Side-chain replacements in a minibinder against a thioesterase domain

The target was the thioesterase domain-containing protein from leotiomyceta.

Target sequence: MADDAVKSREHLHIEHLVQTKLPTSPIYAFLLTGVRIVDASKGHFTARLPLSQNHMNSGNSLHGAVSATIVDWAGGMAISTHDLRSGSGVSIDIHVTYQSGAKVGEEIEIEGIAERVGGSLGFTKVTIYKVEDGKRGKIVISGTHTKFVKGSEPKKE

Starting binder: SNAADAEYLVEVEFDTDEDGNKTMTVTLTMLTDPEDADEDATDELFLLVLMLAADIAEEELENLSNQ

The predicted pose of the binder on its target:
């Protein structure tokens, strides 16, 4: 099978946001440059990020602050897949559970899910997996991210 | 007087999963009314507080794991 899969509207949209908005945030640019959107649909996306030295703590494992930043970023991206909005509002809370590590030369898979996007609040779940033999492996991070989305809705057209 | 009156609640919890591995959970909650927030400044500060909380909690987990 030649892989000529057509990218969804949601996939193209968050690829566009990565290309246009990620470079405008120095923290996101430093940590997420090289992230690749693998798939997306309404309320769901997966992405992959190869790990390099800038992601590591002094013990040469994926830094906890980097993992938390990814949960912060992925919540906004997940909400954007819900209705193709450009901005996703402000963070209200983040909950991050650290379960295992990852190292330079490994790759992680980031899964973002918008469980509910209402007029005021967006509720998301973010899970980070280690990639093992090209496939989703063990969980590195599980988390939730709630955003205040009022006023971030896309214009009707 | 302060330019921003932002308040945050940081919670850290240590636990053991079903496989016996130690886990750590960091929760950051912004207590300021989000309708009153300057979006750009609030997003930056929230992320910085999050990164600091995660860094401190991770160091504590490493210390516990070395015992």
């Amino acid at each position: 099978m030649a892989d000529d899969a057509v990218k969804s509207r949601e996939h193209l949209h968050i690829e566009h946001l990565v290309q246009t908005k990620l470079p405008t945030s120095p923290i996101y640019a430093f940590l997420l440059t090289g992230v690749r959107i693998v798939d997306a649909s309404k309320g769901h996306f997966t992405a992959r990020l190869p790990l390099s030295q800038n992601h590591m703590n002094s013990g040469n494992s994926l830094h906890g602050a980097v993992s938390a930043t990814i949960v912060d970023w992925a919540g906004g991206m997940a909400i954007s897949t819900h209705d193709l909005r450009s901005g996703s509002g402000v963070s209200i809370d983040i909950h991050v559970t650290y379960q295992s590590g990852a190292k330079v030369g490994e790759e992680i898979e980031i899964e973002g899910i918008a469980e509910r996007v209402g007029g005021s609040l967006g509720f998301t779940k973010v899970t980070i997996y280690k990639v093992e033999d090209g496939k989703r492996g063990k969980i590195v991070i599980s988390g939730t991210h709630t955003k205040f989305v009022k006023g971030s809705e896309p214009k009707k057209e | 007087s302060n330019a921003a009156d932002a308040e945050y609640l940081v919670e850290v919890e240590f636990d053991t999963d079903e496989d016996g591995n130690k886990t750590m959970t960091v929760t950051l909650t912004m207590l300021t009314d989000p309708e009153d927030a300057d979006e750009d400044a609030t997003d930056e500060l929230f992320l910085l507080v999050l990164m600091l909380a995660a860094d401190i909690a991770e160091e504590e987990l490493e210390n516990l794991s070395n015992q």

All structures and binding effects here are model predictions, and experiments might show something different.

1. The first mutant changed the binder's Met24 to Gln, Pro34 to Gln, Glu39 to Gln and Glu62 to Ile. On the target, Met24 had paired its backbone with Tyr98 and rested against it, Pro34 had touched Phe148, Glu39 had met Val90, and Glu62 had grazed Asn57. Computed binding went down, so the starting design remained the current lead. Most contacts survived, and Gln34 added the target's Val90 and Ile92, so they did not explain the decline.

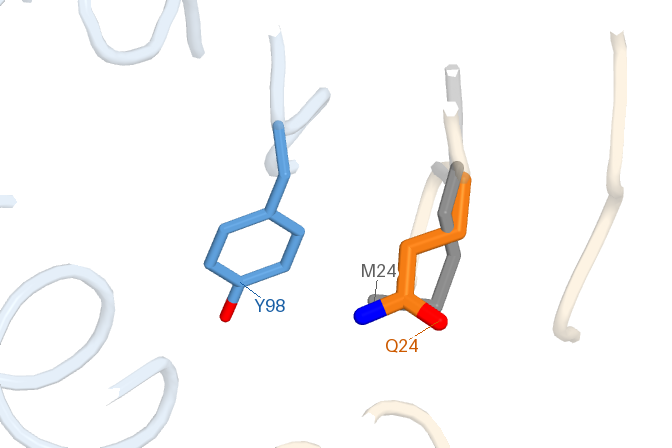
Met24 to Gln beside the target's Tyr98, with the old side chain gray, the new one orange and target residues blue. Each close-up shows one of several predicted models, with close polar atoms joined by dashes; some don't hold up in repeat predictions, and the text doesn't count them.

2. Two replacements fell in the binder's helix, Ala54 to Leu and Glu58 to Leu. Ala54 had lightly touched the target's Gly64, Ala65, Ala68 and Tyr98, while Glu58 had leaned on His63 and hydrogen-bonded to Asn57 and the Gly64 backbone. The pair was predicted to be very damaging, with no reliable placement on the target. Leucine may have crowded position 54, and it could not supply glutamate's hydrogen bonds at 58.

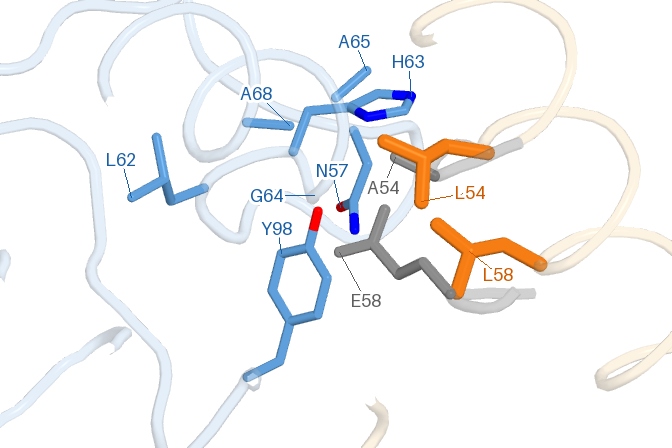
Ala54 to Leu and Glu58 to Leu near the target's Asn57, His63, Gly64 and Ala68.

3. This mutant combined Leu28 to Phe, Glu35 to Ser, Phe46 to Tyr and Leu50 to Met. The binder's Leu28 had paired backbones with the target's Ile94, and Glu35 had touched Phe148 and formed a salt bridge with Lys150. Phe46 had covered the target's Ser91, Asp93 and Ile94, and Leu50 its Ala68 and Ile94. The modelled interaction got far weaker. No dependable complex emerged, though larger side chains at 28 and 46 may have disturbed the fit.

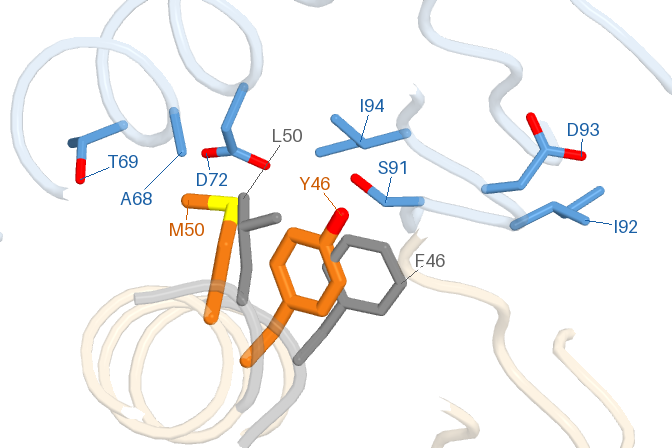
Phe46 to Tyr and Leu50 to Met facing the target's Ala68, Asp72, Ser91 and Ile94.

4. Leu50 to Met was paired with Asp55 to Ala. Leu50 had lain against the target's Ala68 and Ile94, and Asp55 had hydrogen-bonded to its His63. Computed binding went up, making this the current lead. Met50 also reached the target's Val96, Ala55 only brushed His63, and the binder's Leu48 picked up the target's Ile27. Extra nonpolar contact, or alanine's preference for helices, may have outweighed the lost hydrogen bond.

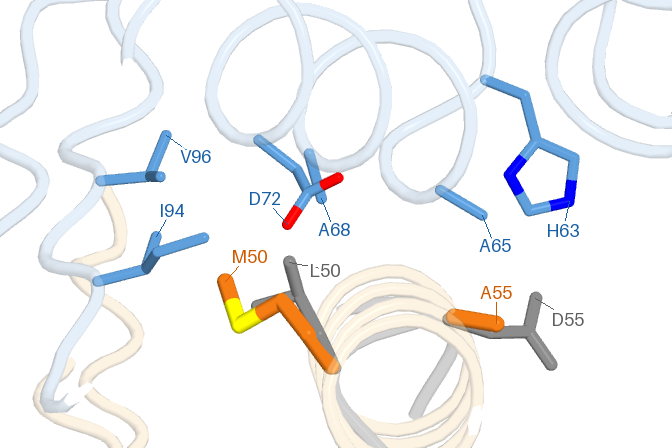
Leu50 to Met and Asp55 to Ala with the target's His63, Ala68, Ile94 and Val96.

5. Next came Met30 to Leu and Asp43 to Glu. Met30 had paired backbones with the target's Ile92, and Asp43 had sat near the like-charged Asp72 of the target. Computed binding held about level, and neither was kept. Leu30 added side-chain contact with Ile92. Glu43 reached the target's Val90, hydrogen-bonded to Ser91 and formed a salt bridge with Lys147, but lingering repulsion from Asp72 may have offset this.

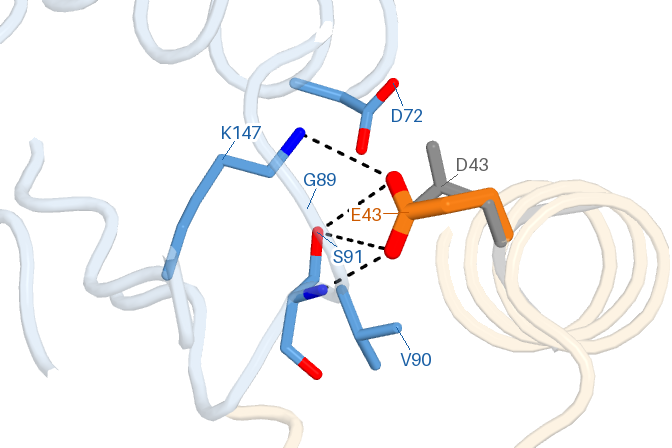
Asp43 to Glu among the target's Asp72, Val90, Ser91 and Lys147.

6. Asp15 to Glu and Leu52 to Ile altered binder positions with no lasting target contact. The pair was predicted to be tolerated, without displacing the current lead. Neither new side chain engaged the target, which probably explained the lack of effect.

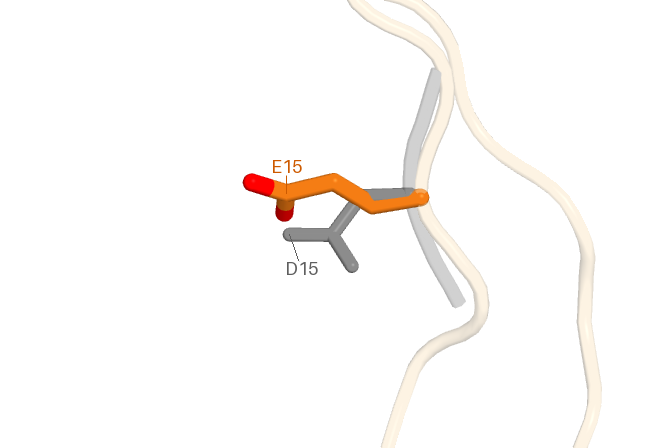
Asp15 to Glu, with no target residue close enough to draw.

7. The replacements here were Leu28 to His, Glu35 to Gly, Met50 to Leu and Glu62 to Met. Leu28 had paired with the target's Ile94, Glu35 had engaged its Phe148 and Lys150, and Met50 had touched its Ala68, Ile94 and Val96. Glu62 had no steady partner. The set was computed to be strongly unfavorable and gave no trustworthy pose. Leu50 had been present at the start, so the polar ring at 28 or the missing salt bridge at 35 seemed likelier causes.

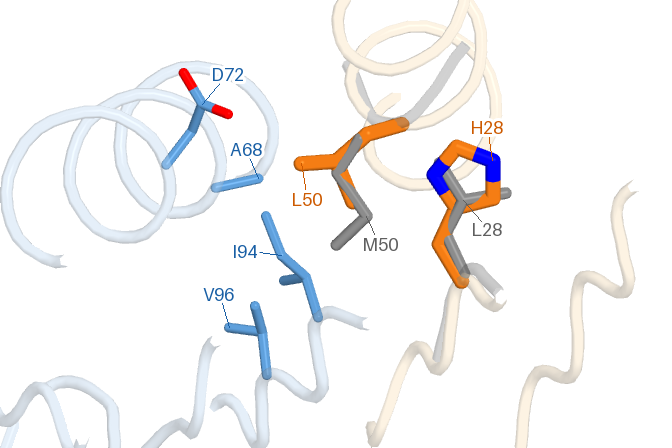
Met50 to Leu and Leu28 to His near the target's Ala68, Ile94 and Val96.

8. Glu39 to Gly accompanied Asp43 to Glu. Glu39 had hydrogen-bonded to the target's Gly89 backbone and rested on Val90, while Asp43 had been near its Asp72. The modelled interaction barely changed, and the current lead stayed. Gly39 scarcely reached Val90, and Glu43 again engaged the target's Ser91 and Lys147. Either the effects cancelled or both were small.

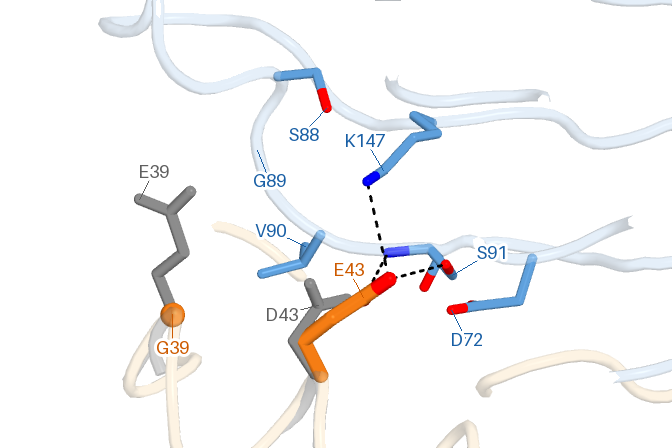
Asp43 to Glu and Glu39 to Gly by the target's Gly89, Val90, Ser91 and Lys147.

9. Asp43 to Glu returned alongside Met50 to Leu, Leu52 to Ile and Asn63 to Arg. Asp43 had neighbored the target's Asp72, and Met50 had touched its Ala68, Ile94 and Val96. The binder's Leu52 and Asn63 had no steady partners. The combination was predicted to boost binding and became the current lead, retaining Ala55. Glu43 engaged the target's Val90, Ser91 and Lys147, Leu50 gave up Val96, and Ile52 and Arg63 stayed clear of the target. Glu43 had brought no net gain in earlier mutants, so no single replacement could be credited.

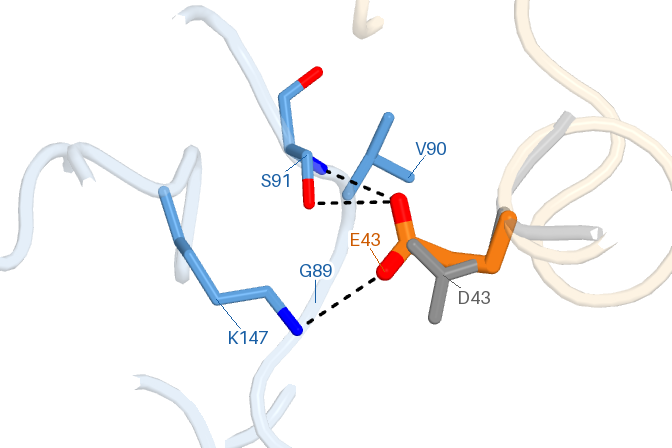
Asp43 to Glu beside the target's Gly89, Val90, Ser91 and Lys147.

10. This mutant carried Thr23 to Val, Leu28 to Lys, Leu47 to Asn and Glu58 to Ser. On the target, Thr23 had grazed Tyr98, Leu28 had paired with Ile94, and Leu47 had nestled against Ile27, Tyr28, Thr69 and Asp72. Glu58 had hydrogen-bonded to the target's Asn57, His63 and Gly64. Computed binding fell sharply, and the binder's position became uncertain. Putting charged or polar groups in place of the two leucines was a plausible cause.

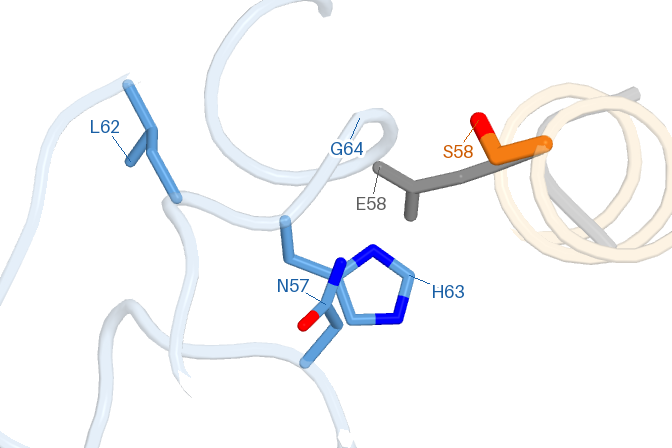
Glu58 to Ser, overlaid on the earlier design's pose, near the target's Asn57, His63 and Gly64.

11. Ala37 to Gly, Glu39 to Ala, Phe46 to Tyr and Glu58 to Ile were made together. Ala37 had touched the target's Val90, Glu39 its Gly89 and Val90, and Phe46 its Ser91, Asp93 and Ile94. Glu58 had bonded to the target's Asn57, His63 and Gly64. The modelled interaction became much weaker. Gly37 and Ala39 largely released Val90, and Ile58 traded hydrogen bonds for packing on the target's Gly64 and Tyr98. Tyr46 gained a hydrogen bond to the Ile94 backbone, apparently not enough to compensate.

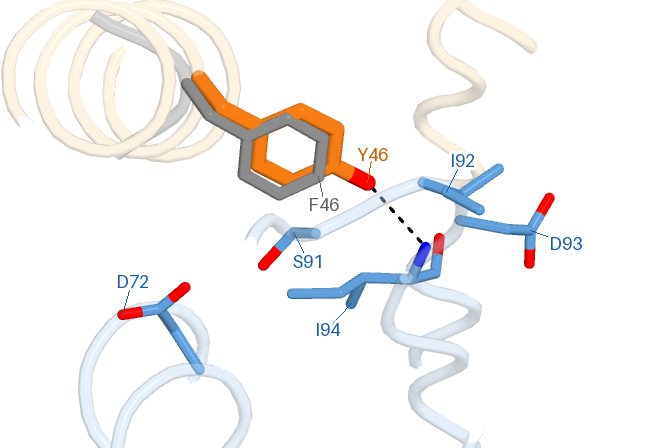
Phe46 to Tyr against the target's Asp72 and Ser91 through Ile94.

12. Leu28 to Val came with Phe46 to Ile, Leu47 to Gly and Glu58 to Tyr. Leu28 had paired with the target's Ile94, Phe46 had covered the same strand, Leu47 had reached its Ile27, Tyr28, Thr69 and Asp72, and Glu58 had bonded around its Asn57. These were predicted to diminish binding greatly. Val28 kept the backbone pairing, but Ile46 touched only Ile94, Gly47 lost steady contact, and Tyr58 merely skimmed Asn57. The smaller residues at 46 and 47 probably left the interface underfilled.

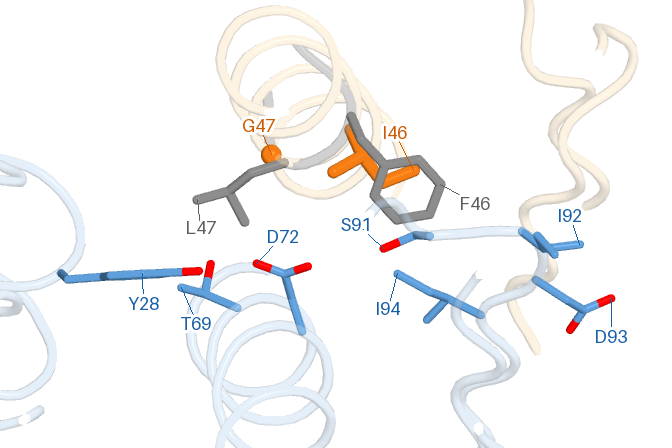
Phe46 to Ile and Leu47 to Gly opposite the target's Tyr28, Thr69, Asp72 and Ile94.

13. Phe46 to Tyr was combined with Leu47 to Met. Phe46 had lain on the target's Ser91, Asp93 and Ile94, and Leu47 on its Ile27, Tyr28, Thr69 and Asp72. Computed binding dropped steeply. Tyr46 hydrogen-bonded to Asp72, but Met47 missed Ile27 and Tyr28, and the binder's Glu43 lost its hydrogen bonding to Ser91. Even these conservative changes seemed to upset a close fit, though their effects could not be separated.

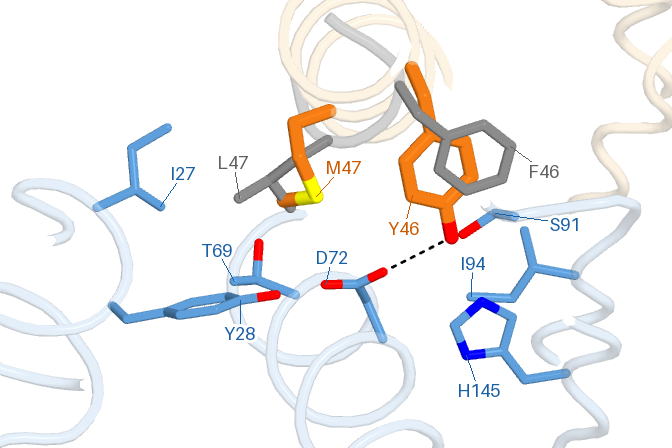
Phe46 to Tyr and Leu47 to Met with the target's Ile27, Tyr28, Asp72 and Ile94.

14. Glu43 to Tyr was tested alone. Glu43 had engaged the target's Val90, Ser91 and Lys147 while lying near its Asp72. The replacement was computed to be unfavorable. Tyr43 instead hydrogen-bonded to the target's Ser25 and leaned on its Tyr28. The ring removed the charge conflict, but was probably too bulky to keep the polar contacts around Ser91.

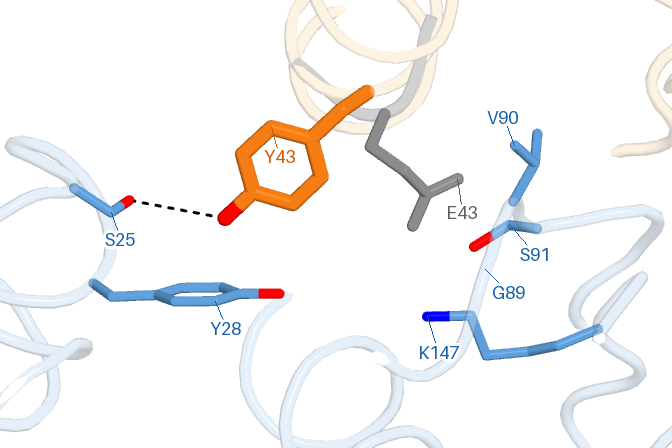
Glu43 to Tyr with the target's Ser25, Tyr28, Ser91 and Lys147.

15. Met30 to Leu appeared by itself. Met30 had touched the target's Val90 and paired backbones with its Ile92. Computed binding was essentially unchanged, so Met30 stayed. Leu30 preserved the pairing and packed against Ile92 in place of Val90, apparently an even exchange of nonpolar contacts.

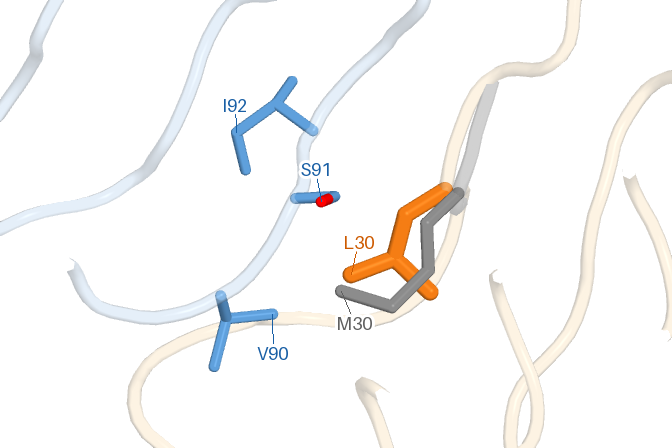
Met30 to Leu beside the target's Val90, Ser91 and Ile92.

16. This mutant joined Met30 to Gln, Phe46 to Leu, Leu47 to Met and Met51 to Arg. On the target, Met30 had contacted Val90 and Ile92, Phe46 the strand around Ile94, Leu47 the patch of Ile27, Tyr28, Thr69 and Asp72, and Met51 both Ile27 and Ala65. The result was predicted to be severely damaging, with no credible binding arrangement. Shrinking position 46 and placing arginine against nonpolar residues may both have contributed.

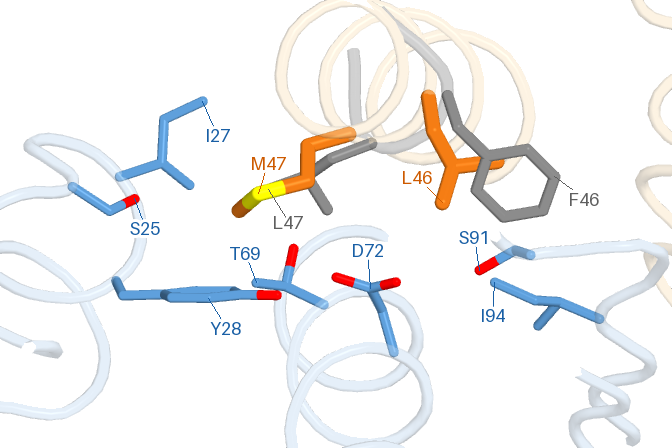
Leu47 to Met and Phe46 to Leu near the target's Ile27, Tyr28, Thr69 and Ile94.

17. Thr29 to Lys changed a binder strand residue that had rested on the target's Asp93. It was predicted to be tolerated but offered no gain and was not kept. Lys29 touched Asp93 without forming a salt bridge, so opposite charges nearby were apparently not enough.

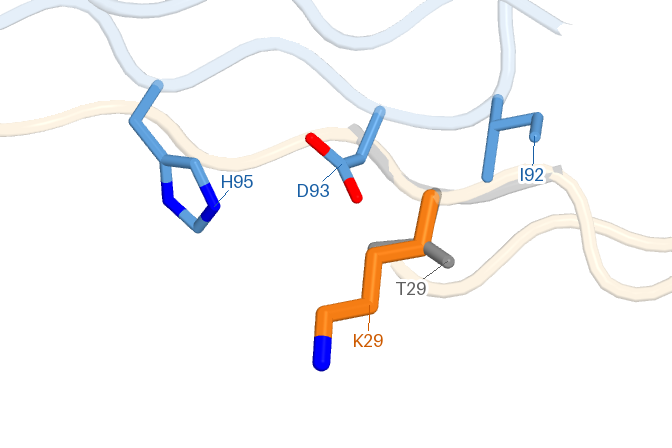
Thr29 to Lys by the target's Ile92, Asp93 and His95.

18. Glu43 to Asn was another single replacement. Glu43 had touched the target's Val90, hydrogen-bonded to Ser91 and formed a salt bridge with Lys147, close to Asp72. The change was predicted to be advantageous, giving a new current lead. Asn43 gave up the salt bridge and hydrogen-bonded to the target's Gly89 and Ser91 backbones, while the binder's Pro34 and Phe46 gained contact with the target's Ile92. A short, neutral amide probably avoided repulsion from Asp72 while still fitting where tyrosine had not.

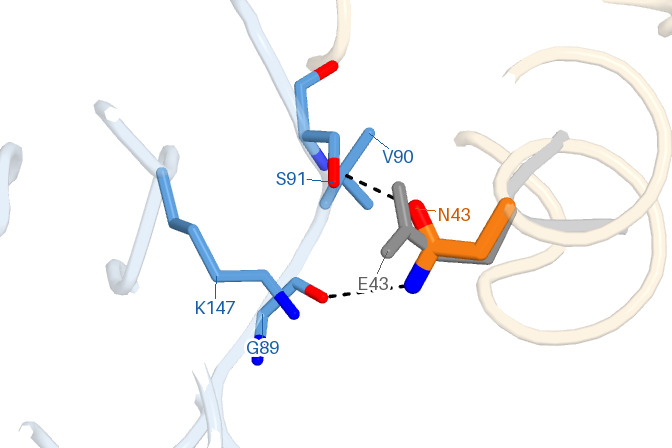
Glu43 to Asn beside the target's Gly89, Val90, Ser91 and Lys147.

19. Glu39 to Ser was paired with Leu50 to Trp. Glu39 had contacted the target's Gly89 and Val90, and Leu50 its Ala68 and Ile94. The modelled interaction got weaker, and both were dropped. Trp50 reached the target's Val96 and hydrogen-bonded to the Ala68 backbone, but Ser39 hardly touched Val90, and the binder's Pro34 lost the target's Val90 and Ile92. The large ring may have shifted the binder, although the serine could also have been responsible.

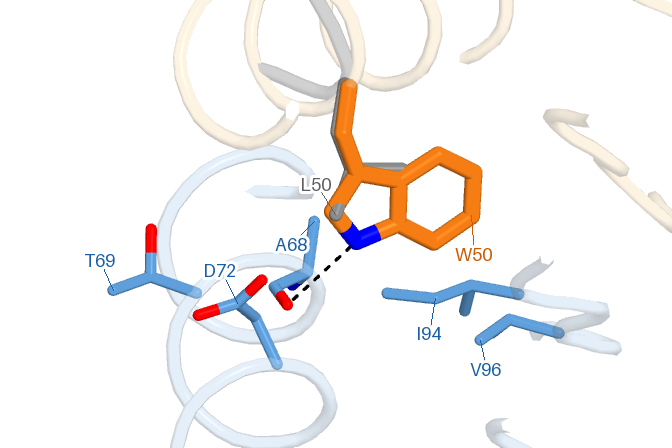
Leu50 to Trp among the target's Ala68, Asp72, Ile94 and Val96.

The best design was mutant 18, whose computed binding was far above that of the start, with a confidently modelled interface. Its net replacements were Asp43 to Asn, Leu52 to Ile, Asp55 to Ala and Asn63 to Arg.

Final binder: SNAADAEYLVEVEFDTDEDGNKTMTVTLTMLTDPEDADEDATNELFLLVLMIAAAIAEEELERLSNQ

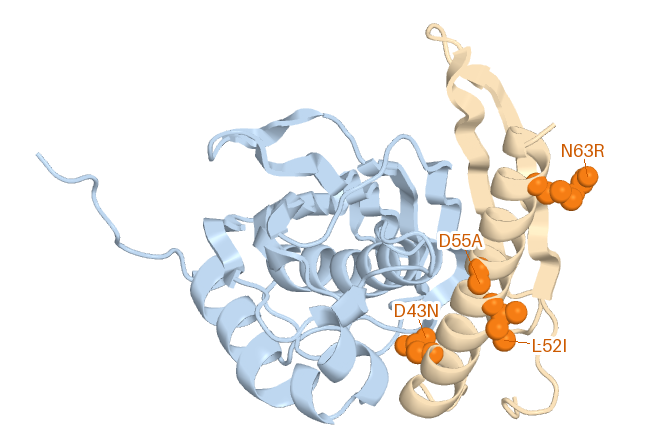
The final complex, with the target pale blue, the binder pale orange and side chains that differ from the start as orange spheres.

The predictions favored a binder strand, residues 24 to 30, pairing backbones with the target's Ile92 to Tyr98, beside a helix presenting nonpolar side chains. On that helix they favored Phe46 over the target's Ser91 to Ile94, Leu47 against its Ile27, Tyr28, Thr69 and Asp72, Leu or Met at 50 on its Ala68 and Ile94, and Met51 by its Ile27 and Ala65.

The clearest preference was at binder position 43, where small, neutral asparagine could bond to the target's backbone and was favored over both glutamate and tyrosine. At the edges, the best design kept Glu35 for the target's Lys150 and Glu58 for its Asn57 and Gly64. Lys at 29 and Leu at 30 made little predicted difference.

The predictions argued against disturbing the binder's Leu28, Phe46, Leu47 and Glu58. Every mutant that altered one of them fared far worse, though always with other replacements present, so their individual importance remained an inference.